Interviewer: The target is an IrrE N-terminal-like domain-containing protein from Bacteroidota, possibly just one domain of it: MNSIQHAQNLLSEIGWESPSDFTLLEIANYLNINIKEVPISGSQGRILINGNSAIITIDSGLTHEGKKNFVIAHEIGHFLMHKSLISIFSDTEKTLSDWHTKGPHENEANSFATELLMPFVAFKSFINKKKLSLNLIEKASEYFNTSILATFLRYVDIGDFPAMVVYMENNKIIWKKHSHDFPLTFLNIGSQVPEYTVAGDYFTRGNREEKPEKIEAIEWFANDFNIKYNKNLILWEQCYKVSSKGLISCIWTE

The starting design is a 65-residue minibinder: SREERFREILEEIREAIERGPPDSENVKRIIKLLPELKKVARGNPENEEKLKKLREEVHKYFERR

Predicted starting complex, target first:
């Protein structure tokens, strides 16, 4: 049974139909898992398994409810899928900002957490017949109790309109993820953020825009061979600060 | 009737909470009853309000674990 099936089976078993039906505390308790919040160094969660019971410990300094929910869901994934491999304690940060560098068991736990918090059917129903906008993502984030990054990544994966996420630190492109139908995909990973983008403005002038802005596609994708067929393409871009170091650019077509 | 079933489930959950601390079997029992309680409350404002209050009680009960 893969990670997505594990999440779907759990939700089906308890009769889940919407996020308001059960909190993660209730789901954890159903699995005989206790959740504790304590001050710990390094913003992370951990799980200690004792037979058929467990304790998930969450850093009490973790202030974002959506980030906390993802950590809890991630550890539940380890409980259900990885009992023999679970570390008792880890200083490693378990966040979506590190998504691209994690090993296969961490990727499985992330996929489990994503499906548990934002099940395919429920997410598709929520976005049905709605145009992609930051307002839509903010409303979905609120409805599913997930971070903006987690919510936008879900949209990139299963949404109805072309979209891309670019993650950046220190004015450099670290990773990207795009929907299968996004028209331009090539970015030089590790290169400097393009200057004349919303993200470029953030890193060079410290600008914080609260509304999406239109940019020319060439400003992000000058090195994509297909730019010659898309010279007049206009994209929406908006940035979000997702950690002390991390910035994302949410990019979509109209 | 929906009203009869609502009262039966509500009482069963409250009896489970009063029976003792939230052990594994009791928690599973309560969780499995909540979806049907929601279904039979649907469309009745008084029962929907009672369900909301019950969920607060259930949340507090689970926090004792």
């Amino acid at each position: 049974m893969n990670s997505i099936q594990h999440a779907q089976n759990l939700l089906s078993e308890i009769g889940w139909e919407s996020p308001s039906d059960f909190t993660l505390l209730e789901i954890a308790n159903y699995l005989n898992i206790n959740i504790k919040e304590v001050p710990i160094s390094g913003s992370q969660g951990r799980i200690l398994i004792n037979g058929n019971s467990a304790i998930i410990t969450i850093d009490s300094g973790l202030t974002h409810e959506g980030k906390k929910n993802f950590v809890i869901a991630h550890e539940i994934g380890h409980f259900l899928m990885h009992k023999s491999l679970i570390s008792i304690f880890s200083d490693t940060e378990k966040t979506l900002s590190d998504w691209h560098t994690k090993g296969p068991h961490e990727n499985e736990a992330n996929s489990f957490a994503t499906e548990l918090l934002m099940p395919f059917v429920a997410f598709k129903s929520f976005i049905n017949k709605k145009k992609l906008s930051l307002n839509l993502i903010e409303k979905a984030s609120e409805y599913f109790n997930t971070s903006i990054l987690a919510t936008f990544l879900r949209y990139v994966d299963i949404g109805d309109f072309p979209a891309m996420v670019v993650y950046m630190e220190n004015n450099k492109i670290i990773w990207k993820k795009h929907s299968h139908d996004f028209p331009l995909t090539f970015l030089n990973i590790g290169s400097q953020v393009p200057e004349y983008t919303v993200a470029g403005d953030y890193f060079t002038r410290g600008n914080r825009e609260e509304k999406p802005e239109k940019i020319e596609a060439i400003e992000w994708f000058a090195n994509d061979f297909n730019i010659k067929y898309n010279k007049n393409l206009i994209l929406w871009e908006q940035c979000y600060k997702v950690s002390s170091k991390g910035l994302i650019s949410c990019i979509w077509t109209e | 009737s929906r009203e009869e079933r609502f009262r039966e489930i509500l009482e069963e959950i409250r009896e489970a909470i009063e029976r003792g601390p939230p052990d594994s079997e009791n928690v599973k029992r309560i969780i499995k009853l909540l979806p049907e309680l929601k279904k039979v409350a649907r469309g009745n404002p008084e029962n929907e309000e009672k369900l909301k209050k019950l969920r607060e009680e259930v949340h507090k009960y689970f926090e004792r674990r």

What is the site like?

Designer: It spans the target's Glu13 to Asn34. Glu13, Glu17, Asp21 and Glu26 are acidic, Ile14, Phe22, Tyr30 and Ile33 offer nonpolar surface, and Asn29, Asn32 and Asn34 can form hydrogen bonds. Every structure and binding outcome here is a computer prediction, not a measurement. The starting design, our first baseline, has no reliable docked position.

Interviewer: Does a candidate with the binder swaps Ile31→Gln and Arg65→Leu hold on to the target more tightly?

Designer: Seemingly not; its predicted grip loosens. Helix 2 trades a nonpolar side chain for a polar one, and the chain's end loses a positive charge. Neither version docks convincingly, so contacts can't tell us why.

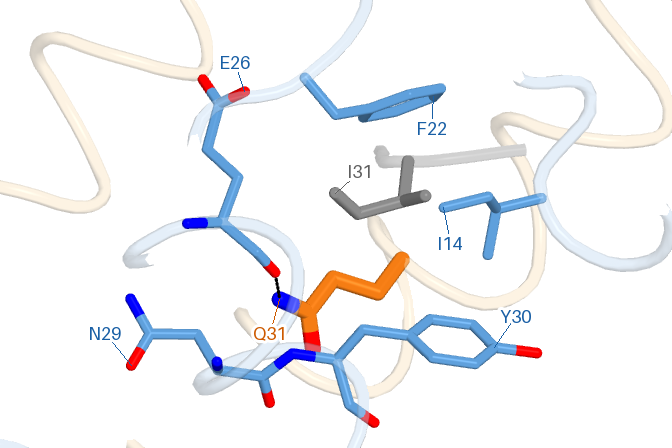
Ile31→Gln near the target's Ile14, Phe22 and Tyr30, with the old side chain gray, the new one orange and target residues blue. Throughout, dashed lines are the polar contacts of just the one model drawn; some don't hold up in repeat predictions, and the text doesn't count them.

Interviewer: Would you expect Arg55→Lys, in helix 3, to help this binder engage the target?

Designer: No, predicted engagement seems unaffected. The lysine forms a salt bridge with the target's Asp21, but arginine is positive too, which may be why so little changes. The baseline stays.

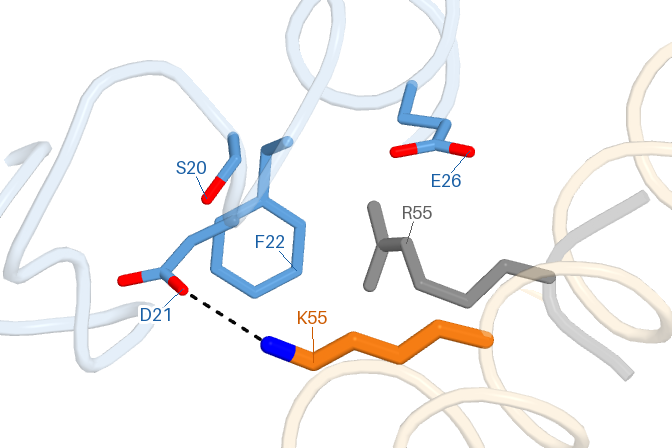
Arg55→Lys with the target's Asp21, Phe22 and Glu26.

Interviewer: Is the interaction likely to be reinforced by Leu34→Gln with Arg55→Asn?

Designer: No, it is predicted to be undermined. Helix 2 gives up a hydrophobic residue and helix 3 a charge. The binder still has no settled placement, and I can't separate the two effects.

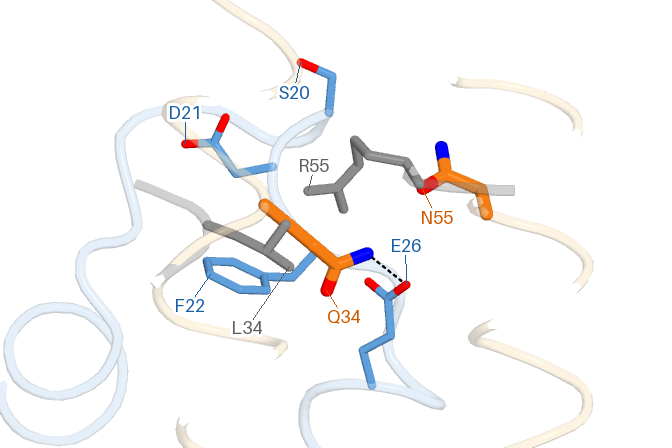
Leu34→Gln and Arg55→Asn with the target's Asp21, Phe22 and Glu26.

Interviewer: Weaker or stronger: the binder with Lys32→Tyr and Phe62→Lys?

Designer: Weaker, by prediction. Helix 2 gains an aromatic ring while helix 3 loses one. The docking remains uncertain, so no contact accounts for the drop.

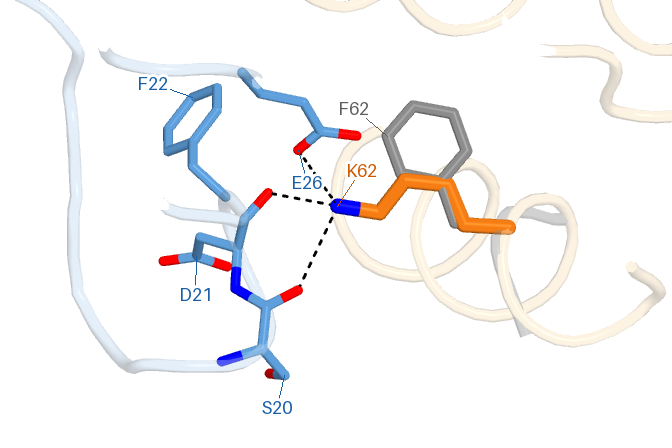
Phe62→Lys near the target's Asp21, Phe22 and Glu26, with the old binder overlaid on the new pose.

Interviewer: In what direction, if any, would Arg42→Lys with Val58→Arg move binding?

Designer: No direction; computed binding stays about put. Lys42, in a loop, makes no lasting contact. Arg58, in helix 3, forms a salt bridge with the target's Glu26 and a hydrogen bond to the backbone of Asp21. That suits an acidic patch, yet the pair brings no net gain and isn't kept.

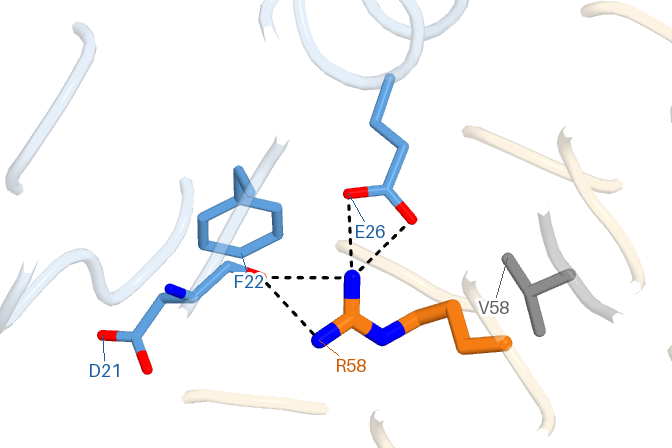
Val58→Arg with the target's Asp21, Phe22 and Glu26.

Interviewer: Does the Lys28→Ile and Arg65→Leu variant hold on more tightly?

Designer: Seemingly not; the modelled hold slackens, again without a trustworthy pose. Both swaps remove positive charge, which might matter at an acidic site. Arg65→Leu has now appeared in two weaker candidates, though never alone.

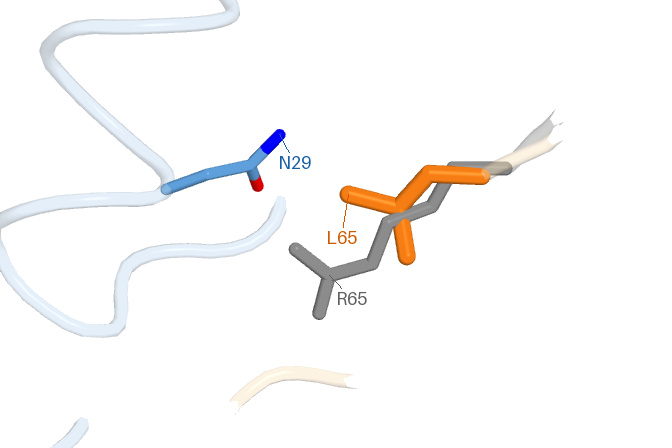
Arg65→Leu near the target's Asn29, with the old binder overlaid on the new pose.

Interviewer: Would you expect Lys28→Met with His59→Tyr to help?

Designer: No, the prediction is that they hinder engagement. Helix 2 loses a charge and helix 3 takes a larger ring. With no dependable placement before or after, the cause stays open.

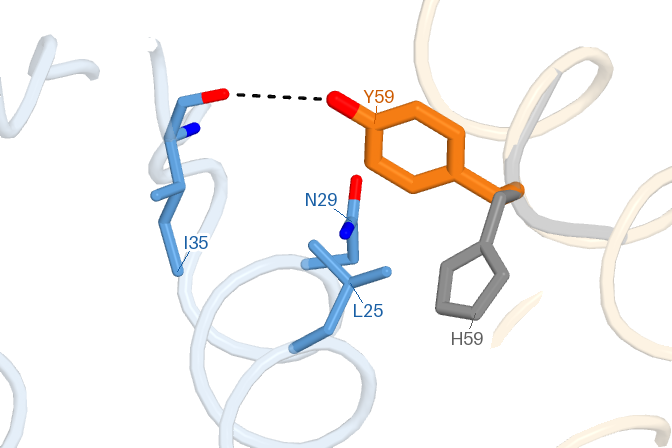
His59→Tyr near the target's Leu25, Asn29 and Ile35, with the old binder overlaid on the new pose.

Interviewer: Is the interaction likely to be reinforced by Ser24→Phe with Lys32→Leu?

Designer: Yes, likely reinforced, and the model now gives a defined pose. Phe24 rests against the target's Asn32, and Leu32 against its Tyr30. Replacing a small polar and a charged side chain plausibly gives helix 2 a better nonpolar face to bury. The swaps share the credit, and both enter the baseline.

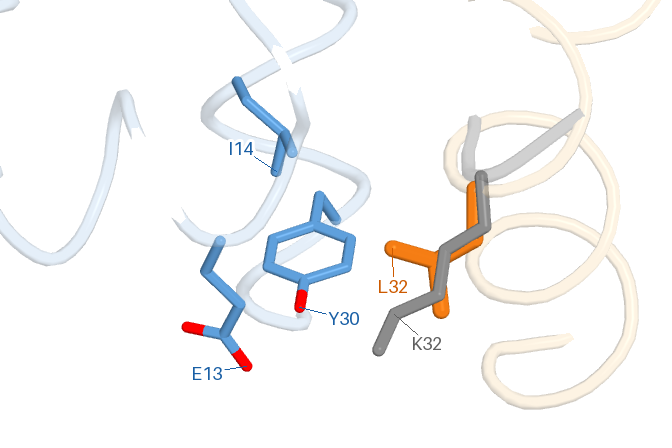
Lys32→Leu with the target's Glu13, Ile14 and Tyr30.

Interviewer: Weaker or stronger: that baseline with Pro35→Ala?

Designer: Stronger, in the prediction. In helix 2, the proline lies against the target's Gly15, whereas the alanine meets Ile14. The binder's Lys38 gains a hydrogen bond to the Gly15 backbone, and its Arg65 switches hydrogen-bond partners from Asn32 to Asn29. Proline lacks the backbone NH that a helix uses, so I infer that alanine lets this helix sit better. We carry it forward.

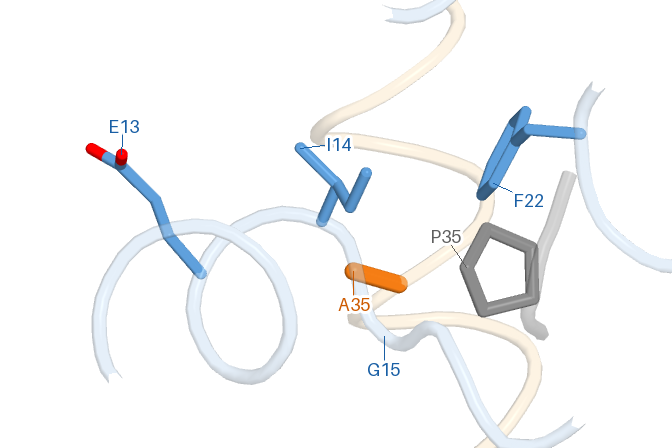
Pro35→Ala with the target's Ile14, Gly15 and Phe22.

Interviewer: Which way, if any, would Lys38→Leu with Arg55→His move binding?

Designer: Neither way; predicted binding holds about level. Lys38 gives up salt bridges to the target's Glu17 and Asp21 and its bond to Gly15, while the leucine leans on Asp21 and Phe22. Position 55 trades a salt bridge with Asp21 for a hydrogen bond to Glu26. The binder's Ile31 moves from Ile14 and Phe22 to Glu26, and Ala35 from Ile14 to Phe22. Gains and losses may cancel, and the baseline stands.

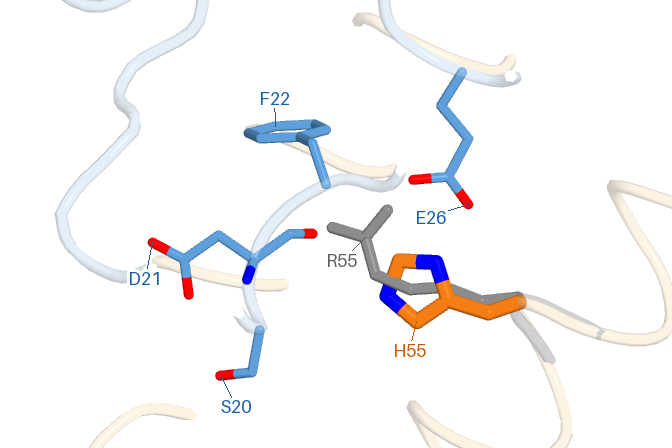
Arg55→His with the target's Asp21, Phe22 and Glu26, with the old binder overlaid on the new pose.

Interviewer: Does the Leu32→Phe and His59→Ser variant grip more tightly?

Designer: Seemingly not; its predicted grip loosens drastically, and the defined pose disappears. In the baseline, Leu32 sits against the target's Tyr30 and His59 hydrogen-bonds to Glu26. A ring may be too bulky at 32, which would also fit the earlier tyrosine, or serine may be too short to reach Glu26. Either or both could be responsible.

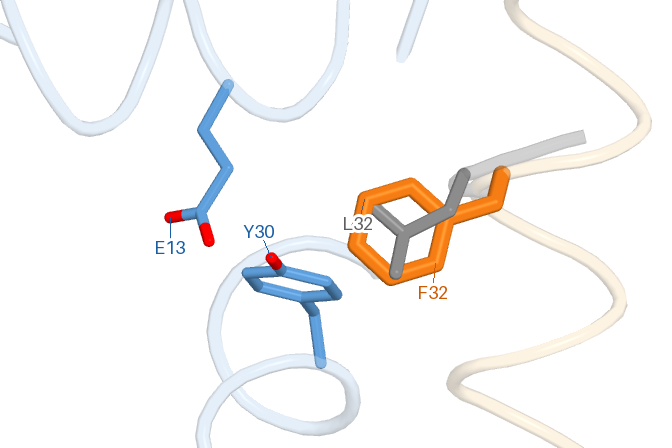
Leu32→Phe with the target's Glu13 and Tyr30.

Interviewer: Would you expect Phe24→Gln with Leu34→Trp to help engagement?

Designer: No, they should hinder it, going by the model. Phe24 spreads across the target's Asn29, Asn32, Ile33 and Asn34. Glutamine keeps only the Asn32 packing, though it hydrogen-bonds to the backbone of Asn29 and Tyr30. Trp34 presses on Phe22, which leucine only grazes. The binder's Arg55 moves its salt bridge from Asp21 to Glu26, and Arg65 loses its bond to Asn29. I suspect the missing ring at 24, but the tryptophan could contribute.

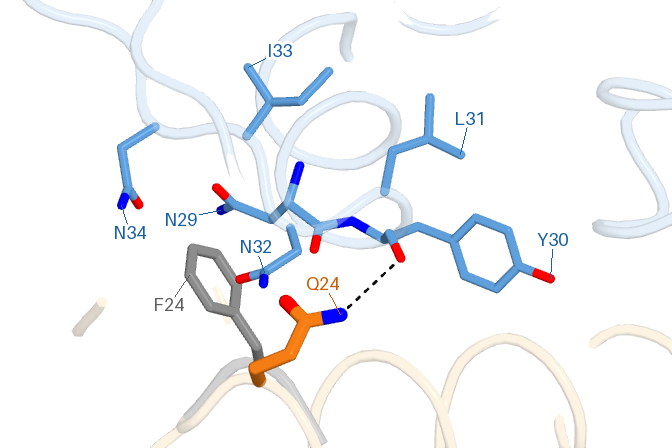
Phe24→Gln with the target's Asn29, Tyr30, Asn32, Ile33 and Asn34.

Interviewer: Is the interaction likely to be reinforced by Phe24→Gln paired with Ile31→Leu?

Designer: No, the computed interaction is undermined. Gln24 makes the same trade. Leu31 keeps the target's Phe22 and Tyr30 and adds Glu26 and Asn29, but leaves Ile14. The binder's Ala35 also loses Ile14, and Lys38 its bond to Gly15. Both weaker candidates share Gln24, suggesting that its hydrogen bonds don't replace the ring's broad coverage, though neither isolates it.

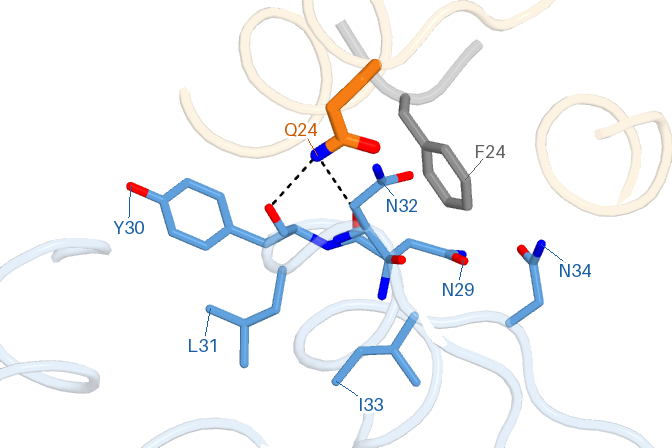
Phe24→Gln in the candidate with Ile31→Leu, shown with the target's Asn29, Tyr30, Asn32, Ile33 and Asn34.

Interviewer: Weaker or stronger: the binder with Val58→Ala?

Designer: Weaker, as modelled. Neither side chain keeps up a contact with the target, yet the binder's Val27 and Arg65 both lose their contacts with Asn29. The effect looks indirect; perhaps position 58 needs more bulk than alanine to brace the helices.

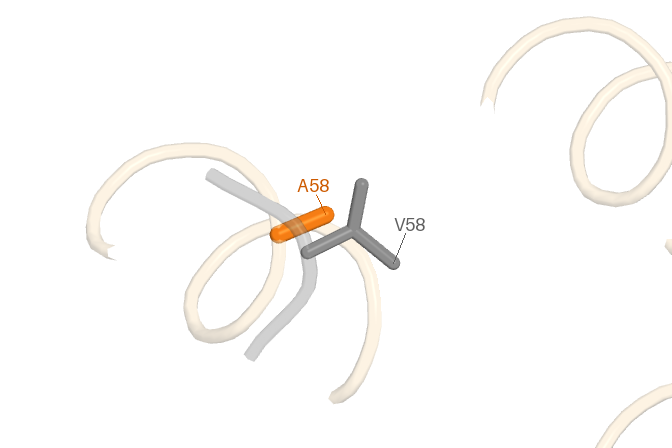
Val58→Ala, with no target residue close enough to be drawn.

Interviewer: In what direction, if any, would Glu12→Gln with Arg55→Ser move binding?

Designer: Upward, and by a large predicted margin. Position 12, in helix 1, stays clear of the target either way. Ser55 abandons arginine's salt bridge and backbone hydrogen bond with the target's Asp21, and Lys38 loses its salt bridge to Glu17. But the binder's His59 now bonds to that Asp21 backbone and nestles against Phe22. A short residue at 55 may make room for it, although asparagine there, alongside Leu34→Gln, didn't help the starting design. Removing Glu12's charge might also ease repulsion from the acidic site. I can't divide the credit, and both swaps are kept.

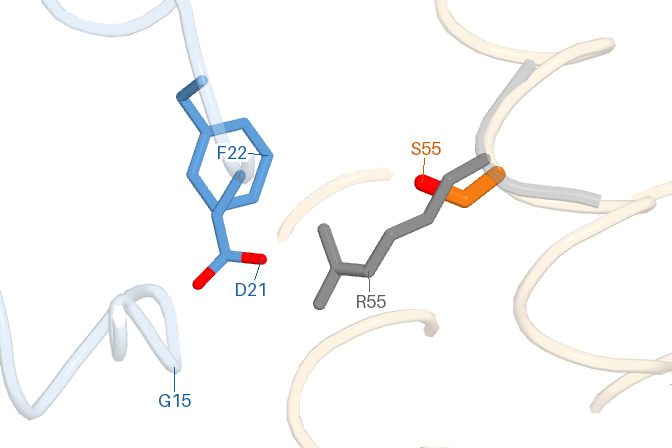
Arg55→Ser with the target's Gly15, Asp21 and Phe22.

Interviewer: Which design comes out best overall?

Designer: That one, carrying Glu12→Gln, Ser24→Phe, Lys32→Leu, Pro35→Ala and Arg55→Ser. It is predicted to bind far better than the start, with a confidently modelled interface: SREERFREILEQIREAIERGPPDFENVKRIILLLAELKKVARGNPENEEKLKKLSEEVHKYFERR

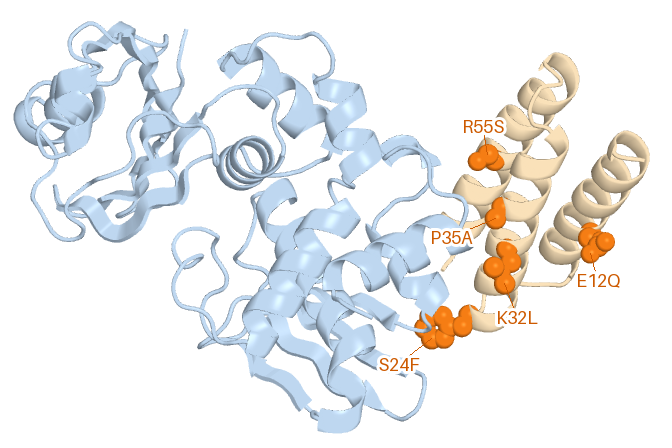
The whole final complex, with the target pale blue, the binder pale orange and side chains that differ from the start as orange spheres.

Interviewer: So what does this target want from a binder?

Designer: The predictions favor a largely nonpolar face on helix 2. That means an aromatic ring at 24 covering the target's Asn29 and Asn32 to Asn34, valine at 27 against Asn29, and isoleucine at 31 among Ile14, Phe22 and Tyr30. Lys28 and Leu32 lie against Tyr30, and a small, helix-friendly alanine at 35 meets Ile14.

Around that face, the best model places polar partners. The binder's Lys38 pairs with Asp21 and the Gly15 backbone, Arg42 with Glu17, and Arg65 with Asn29 and Asn34. His59 links Glu26 and the Asp21 backbone, with Phe62 also resting on Glu26. Short serine at 55 and neutral glutamine at 12 are favored as a pair.

The predictions argue against proline at 35 and alanine at 58. Less certainly, since these come with other swaps, they disfavor glutamine at 24, rings at 32, and replacing Ile31, His59 or Arg65. A salt bridge to this acidic site doesn't by itself guarantee better predicted binding.